The target is the SseB protein N-terminal domain-containing protein from Methanobrevibacter woesei.

Target sequence: MKINDLTRINNGEIVKESELKDKIDEFLQGNVDVESEIHKLLQEEVLILLVNESDDPISIEAYKNSKKFIIPVFTDLEEFNAGIIKLNFNKLNFKTKAFYATLEVIKEYGKNQENFEAITINPHFQNYLVNKKQL

Starting binder sequence: MKFPYDLSELEEFTPRPGETLSEFIRRVLRAYSRRTGKSIEEILADPDDRRQIREIVLGYQARQFNFPGRDR

A model of the two together, with the target as the first chain:
């Protein structure tokens, strides 16, 4: 979604459209020439994260093991809802919630995490990986 | 997580060391072109072929980042 869509969200609207999601789908279907456009759109988009407010400080739910730290991000609520169900985040409770953030915020969080490797956009339906070197 | 497509068992659609996703997709298109006898232009113009390419690519991506149930 775009930064201007935050006003619509604050007014209770559901924003389903995402140019970033649409371009990722073009890419995955074989149109590799849109890759630069995907990365440009990523700089402009507002993304959804799953955060855990039970943690001090507040944390982003992520794929983590001893070697890798990968942040899932979502372009819209459809992707968010599908992603959190399929990812089996067992700690979903009243303290876990959707959080709207820009790529800059996500990069700042990842920079402070050991073994930060990448983000994945829409892990359920697209699973589009962006390595930290491409951010 | 279960995926509806398991094309990753084919060696020609298995990613190679150091290959970017863009390079992988180009190689997948070439392999698909050889198997079908279609040009890459014809493949990209056909919605059914584009969906099949997407399924191959997503099968590969899912195997790289399947961490559900690991340490968080």
């Amino acid at each position: 979604m775009k930064i201007n869509d935050l006003t619509r969200i604050n007014n209770g609207e559901i924003v389903k459209e995402s140019e970033l999601k649409d371009k990722i789908d073009e890419f995955l279907q074989g149109n590799v020439d849109v890759e630069s456009e995907i990365h440009k759109l990523l700089q402009e988009e507002v993304l959804i994260l799953l955060v855990n407010e039970s943690d001090d400080p507040i944390s982003i739910e992520a794929y983590k093991n001893s070697k890798k730290f990968i942040i899932p991000v979502f372009t819209d609520l459809e992707e968010f809802n599908a992603g959190i169900i399929k990812l089996n985040f067992n700690k979903l409770n009243f303290k876990t919630k959707a959080f709207y953030a820009t790529l800059e915020v996500i990069k700042e969080y990842g920079k402070n995490q050991e073994n930060f490797e990448a983000i994945t956009i829409n892990p359920h339906f697209q699973n589009y990986l962006v390595n930290k070197k491409q951010l | 997580m279960k995926f509806p497509y398991d094309l990753s068992e084919l060696e020609e659609f298995t990613p190679r060391p150091g290959e970017t996703l863009s390079e992988f997709i180009r190689r997948v298109l070439r392999a698909y072109s050889r198997r079908t006898g279609k040009s890459i232009e014809e493949i990209l113009a056909d919605p059914d072929d584009r969906r099949q390419i997407r399924e191959i690519v997503l099968g590969y991506q899912a195997r790289q980042f399947n961490f559900p149930g690991r340490d968080r």

The structures and binding outcomes here were all predicted by computer, and none was measured.

The first design combined T14Q, S22R and L58R. In the starting binder, Thr14 sat in a loop with no steady target contact, Ser22 on helix 1 only grazed the target's Phe27, Val32 and Glu35, and Leu58 on helix 3 packed against the target's Gln126. Together the mutations were expected to help, and this became the best design so far.

The new Arg22 formed salt bridges with the target's Asp33 and Glu35, packed on its Val32 and hydrogen-bonded to that residue's backbone. Gln14 and Arg58 made no lasting contact, and the binder's Arg54 lost its packing and salt bridge with the target's Asp25. A long, positive side chain reaching an acidic patch was a plausible source of the gain, although the mutations arrived together and the credit could not be divided.

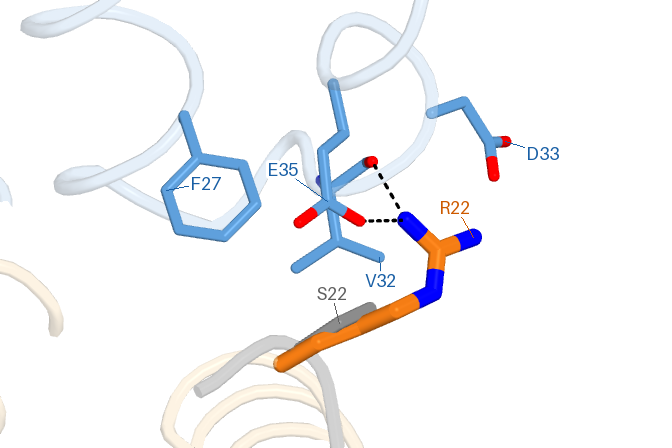
S22R beside the target's Phe27, Val32, Asp33 and Glu35, with the old side chain in gray, the new one in orange and target residues in blue. Dashes in these pictures mark polar contacts in a single prediction; the text follows the consensus of the predictions, so the two can differ.

The next design added E23D and R70A. The binder's Glu23, on helix 1, had no stable contact with the target, while Arg70, in the C-terminal loop, brushed the target's Ala62. This pair was expected to help binding, and both mutations were carried forward. Asp23 still did not engage the target, and Ala70 only skimmed the target's Asn88. Trimming a long, flexible side chain at the edge of the interface may have let the tail settle more easily, but the contacts offered no clear explanation.

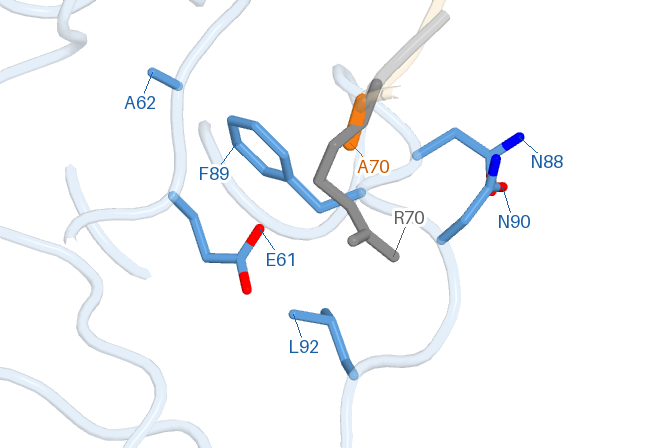
R70A with the target's Glu61, Ala62, Asn88, Phe89, Asn90 and Leu92.

V28A then shortened a residue on the binder's helix 1 that had no regular contact with the target. The change was expected to help, so it joined the best design so far. Ala28 made no contact either, and elsewhere the binder's Phe65 stopped packing on the target's Asn127. Alanine generally suits a helix better than beta-branched valine does, so the benefit may have come from within the binder's own fold.

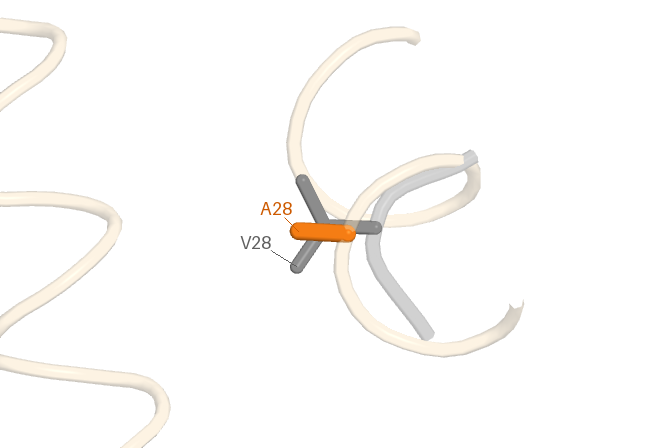
V28A, with no target residue near enough to be drawn.

On helix 3, R63I replaced a binder arginine that was not in steady contact with the target. It was expected to hurt badly and was dropped. The variant had no reliably predicted position on the target, so there were no new contacts to examine. Exchanging a charged, helix-friendly residue for a branched hydrophobic one might have disturbed the end of the helix and the loop beyond it, though that was only a guess.

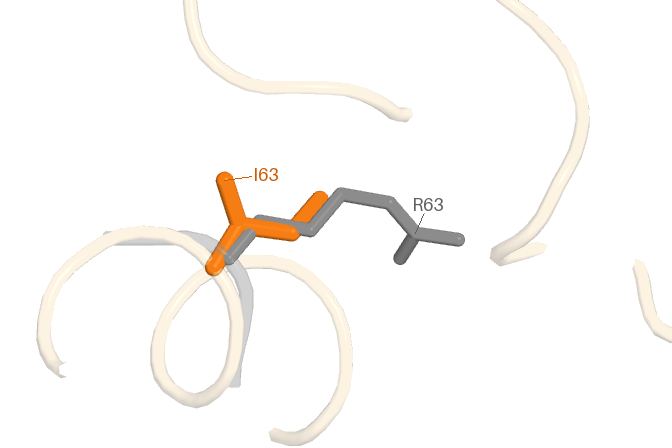
R63I laid onto the earlier design's pose, with no target residue close enough to show.

Another design paired E11P with F65N. The binder's Glu11 lay in the N-terminal loop without a lasting target contact, whereas Phe65, in the C-terminal loop, packed on the target's Leu129. Predicted binding fell sharply, and neither mutation was kept. No dependable binding arrangement emerged. Small, polar asparagine seemed a poor substitute for an aromatic ring resting on a leucine, but proline also restricts the backbone, and this design could not separate the two effects.

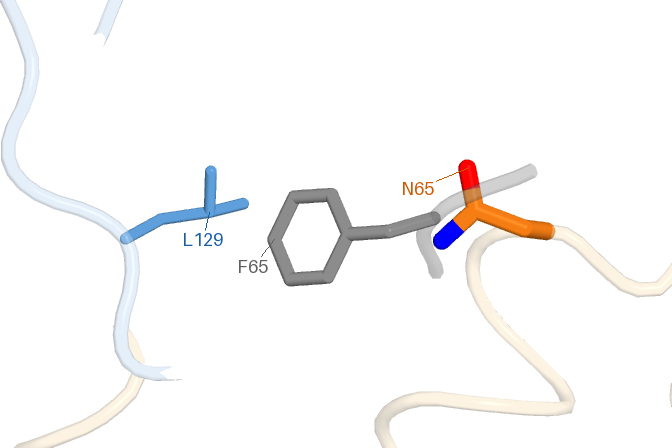
F65N and the target's Leu129, with the variant overlaid on the earlier design's pose.

F65N appeared next with E9D and A31N. Neither the binder's Glu9, in a loop, nor Ala31, on helix 1, held a steady target contact, and Phe65 again started out against the target's Leu129. The combination was expected to hurt a great deal and was set aside. The model could not place this binder with confidence. The recurrence of F65N cast suspicion on the lost ring, although asparagine at position 31 could also have weakened the helix.

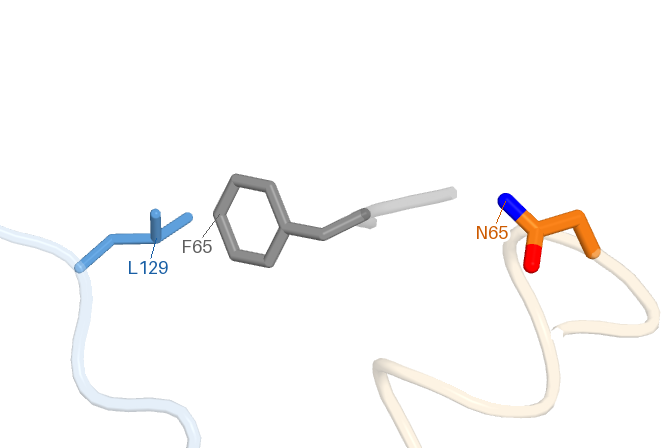
F65N next to the target's Leu129, superimposed on the earlier design's pose.

R54Y changed an interface residue on helix 3. The binder's Arg54 packed on the target's Leu28 and Gln29 and hydrogen-bonded to the backbone of its Phe125. Tyrosine here was expected to hurt substantially, so arginine stayed.

Tyr54 nevertheless packed on the same residues and also hydrogen-bonded to the Phe125 backbone, so the contacts did not account for the drop. The rigid ring may have fitted less comfortably than a flexible arginine. The positive charge may also have mattered near the target's Asp25, even without a persistent salt bridge. Keeping the same neighbors was not enough to keep the same predicted binding.

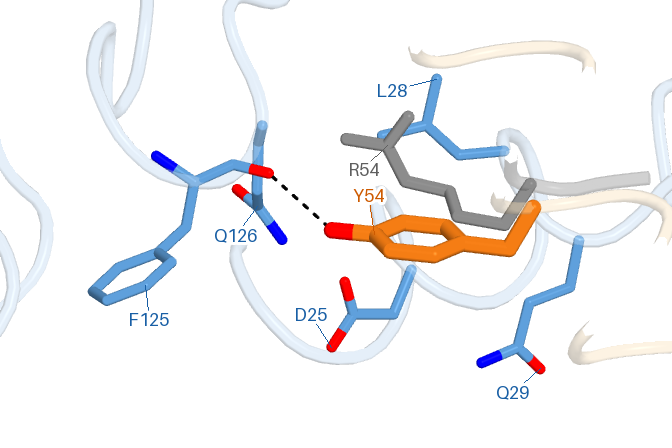
R54Y among the target's Asp25, Leu28, Gln29, Phe125 and Gln126.

P17E was then combined with F65N, replacing a binder loop proline that had no steady target contact along with the ring that lay on the target's Leu129. The result was a large loss in expected binding, and the best design so far was unchanged. Again there was no trustworthy model of the complex. Removing proline could have loosened the loop before helix 1, but the loss of Phe65 was the feature shared with the earlier combinations.

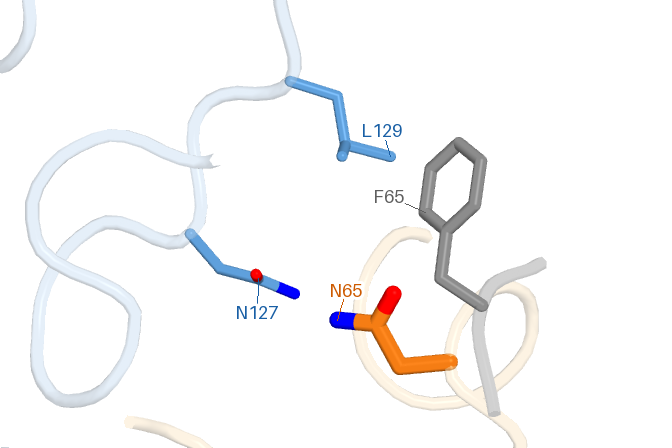
F65N near the target's Asn127 and Leu129, shown on the earlier design's pose.

F65N was also tried by itself, so that the only residue changed was the binder phenylalanine packed against the target's Leu129. On its own it was expected to hurt severely, and it was discarded. The binder again lacked a convincing placement, which showed that this mutation was sufficient for a drop like those seen in the combinations. The likely reason was that Phe65 helped hold the C-terminal loop on a hydrophobic spot of a target strand, where an amide would cover less surface and prefer to face water.

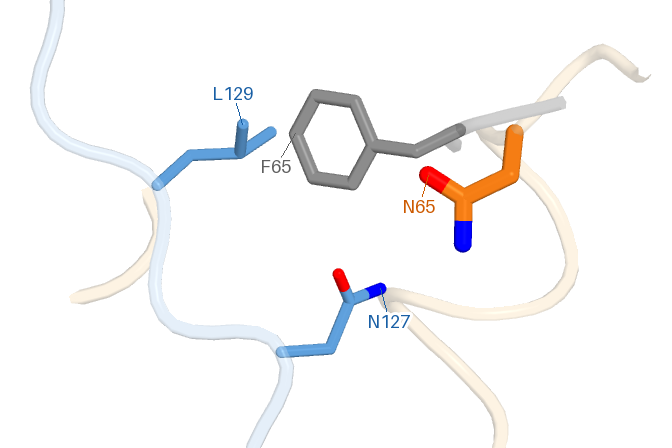
F65N placed on the earlier design's pose, alongside the target's Asn127 and Leu129.

T20S removed a methyl group from a binder loop residue just before helix 1, one with no consistent target contact. It was expected to make little difference and was not adopted. Ser20 did not engage the target either. Both side chains carry a hydroxyl and commonly cap the start of a helix, which may be why they behaved alike.

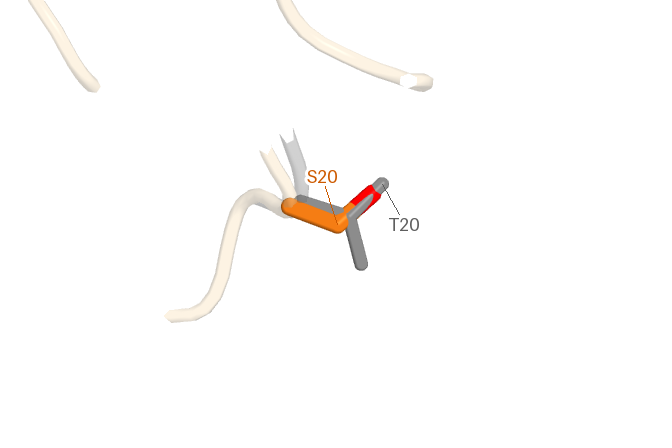
T20S, without any target residue close enough to draw.

The following design brought together P17E, R35L and F65N. The binder's Pro17 and its helix 1 residue Arg35 had no stable target contacts, while Phe65 rested on the target's Leu129. This set was expected to hurt considerably and was not retained. No credible complex was predicted. Since F65N had done as much alone, the result said little about the other mutations, except that they did not compensate for it.

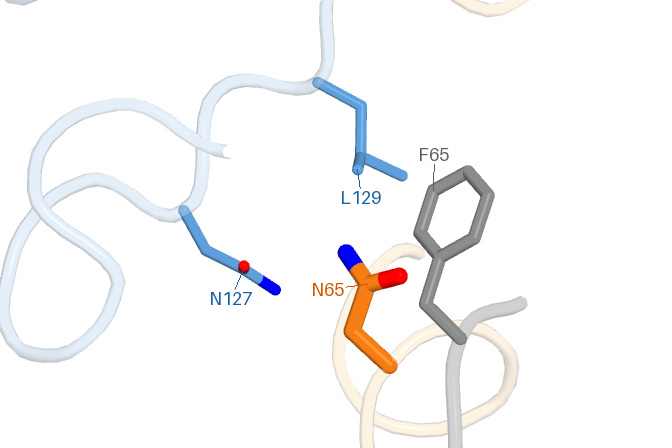
F65N with the target's Asn127 and Leu129, after laying the variant onto the earlier design's pose.

S39T added a methyl group in the binder's loop between helices 1 and 2, where serine made no lasting contact with the target. Predicted binding stayed about level, and the best design so far kept its serine. Thr39 made no steady contact of its own. The binder's Val57 did begin packing on the target's Leu28, but with no evident benefit. A conservative swap outside the interface apparently mattered little.

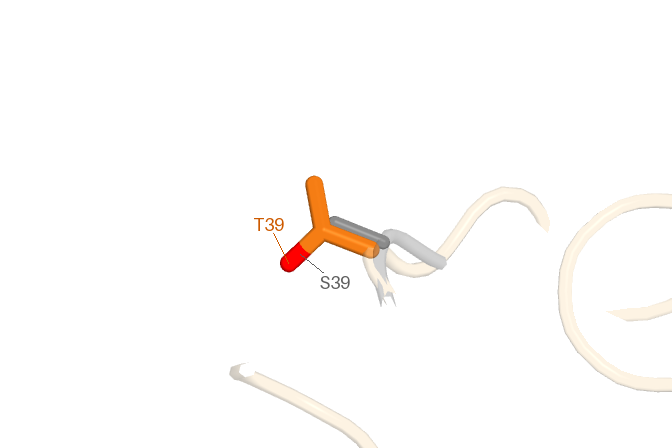
S39T, with no target residue within drawing range.

R63I and F65N were then made together, changing the binder arginine that had no regular target contact and the nearby phenylalanine on the target's Leu129. The pair was expected to hurt heavily, and both original residues stayed. As with each mutation separately, the binder could not be positioned reliably. Adding a hydrophobic side chain at position 63 evidently did not replace the one lost at position 65.

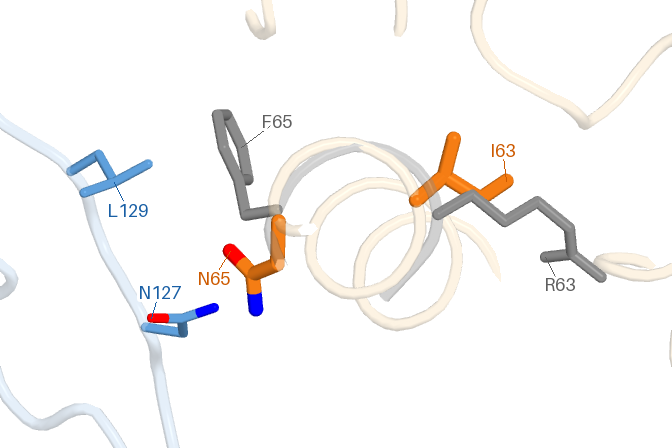
F65N and R63I overlaid on the earlier design's pose, with the target's Asn127 and Leu129.

A further design carried R22E and E41D. The binder's Arg22 formed salt bridges with the target's Asp33 and Glu35, as well as packing on its Val32 and hydrogen-bonding to the backbone there. Glu41, on helix 2, had no steady target contact. Expected binding dropped steeply, and the pair was rejected. The prediction gave no dependable arrangement of the two proteins. Placing a negative charge beside an acidic patch was the more obvious suspect, though a contribution from Asp41 could not be excluded.

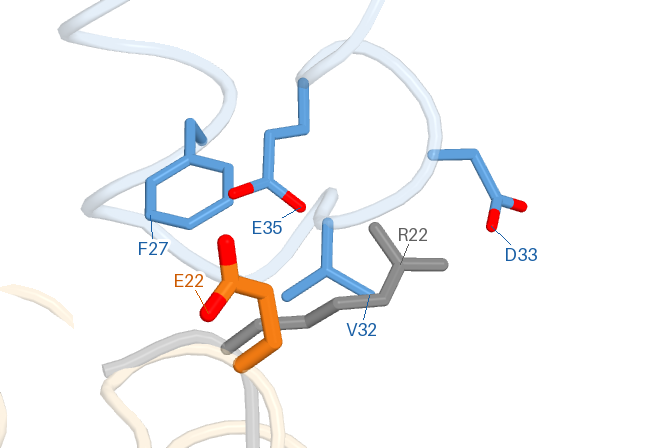
R22E on the earlier design's pose, with the target's Phe27, Val32, Asp33 and Glu35.

L21W and F67W enlarged two hydrophobic residues of the binder. Leu21, on helix 1, packed on the target's Phe27, and Phe67, in the C-terminal loop, sat against the target's Tyr63, Ile70, Thr120 and Asn127. The double mutation was expected to hurt greatly and was left behind. It yielded no well-defined complex. Tryptophan may have been too bulky for one or both sites, but neither mutation was tried alone, so the cause could not be assigned.

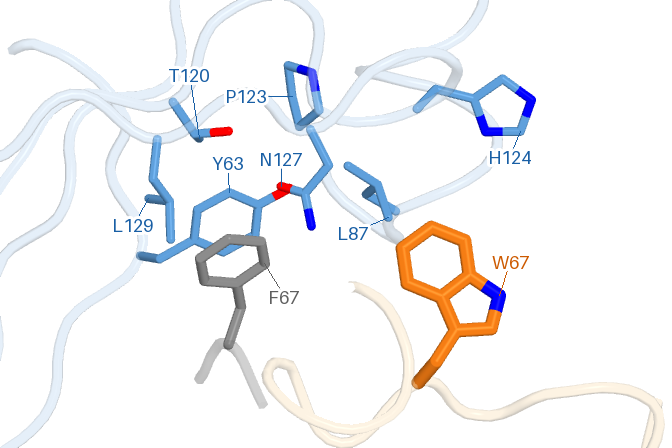
F67W superimposed on the earlier design's pose, among the target's Tyr63, Leu87, Thr120, Pro123, His124, Asn127 and Leu129.

R22E alone reversed the charge of the binder arginine that lay on the target's Val32 and paired with its Asp33 and Glu35. This single change was expected to hurt badly, and Arg22 was retained. Once more the binder had no reliable placement, so E41D had not been needed for the earlier drop. The starting binder had managed with a small, neutral serine here, which suggested that glutamate did more than remove salt bridges and was probably repelled by the target's carboxylates.

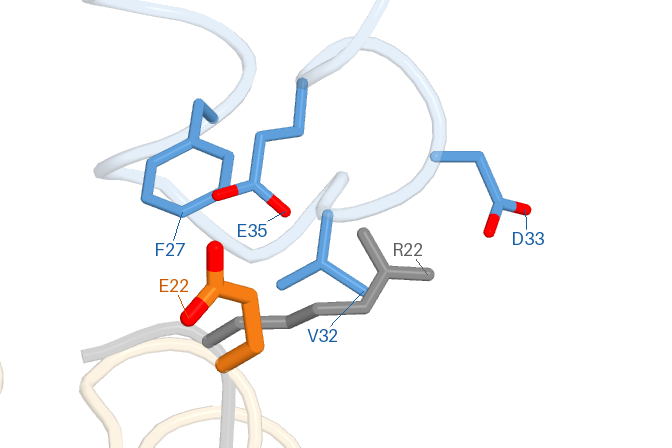
R22E near the target's Phe27, Val32, Asp33 and Glu35, with the variant laid over the earlier design's pose.

The best design overall was the one reached with V28A, carrying T14Q, S22R, E23D, V28A, L58R and R70A. Its interface was confidently modelled, and it was predicted to bind far better than the starting binder.

Final binder sequence: MKFPYDLSELEEFQPRPGETLRDFIRRALRAYSRRTGKSIEEILADPDDRRQIREIVRGYQARQFNFPGADR

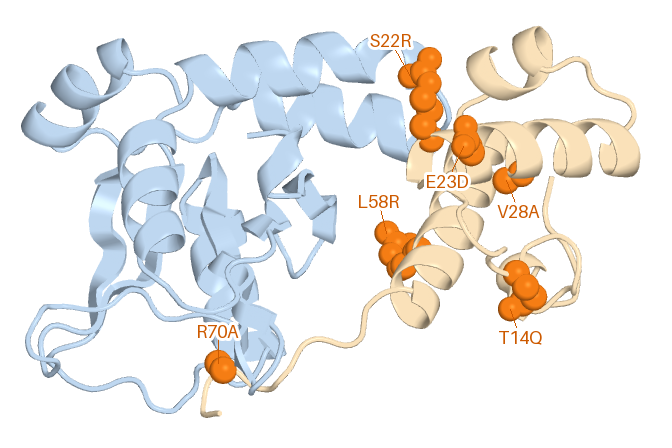
The whole final complex, with the target in pale blue, the binder in pale orange and the side chains that differ from the start as orange spheres.

For this target, the predictions favored a long, positive side chain at binder position 22, facing the target's Asp33 and Glu35, and strongly disfavored glutamate there. Around it, the binder's Leu21, Ile25, Arg26, Leu29 and Leu44 covered the target's Phe27, Gly30 and Val32, largely through aliphatic packing. On helix 3, arginine was preferred to tyrosine at position 54, against the target's Leu28, Gln29 and Phe125 backbone. The binder's Arg50 and Ile53 also packed on the target's Gln29, and its Gln61 hydrogen-bonded to the backbone of the target's Gln126 and Asn127, though these binder positions were never varied.

In the binder's C-terminal loop, the predictions favored keeping the hydrophobic Phe65 on the target's Leu129, with Phe67 and Pro68 packed around the target's Tyr63. They argued against asparagine at position 65, tryptophan at positions 21 and 67 together, and isoleucine at position 63. They also favored alanine over valine at position 28, so even residues without a steady target contact deserved attention.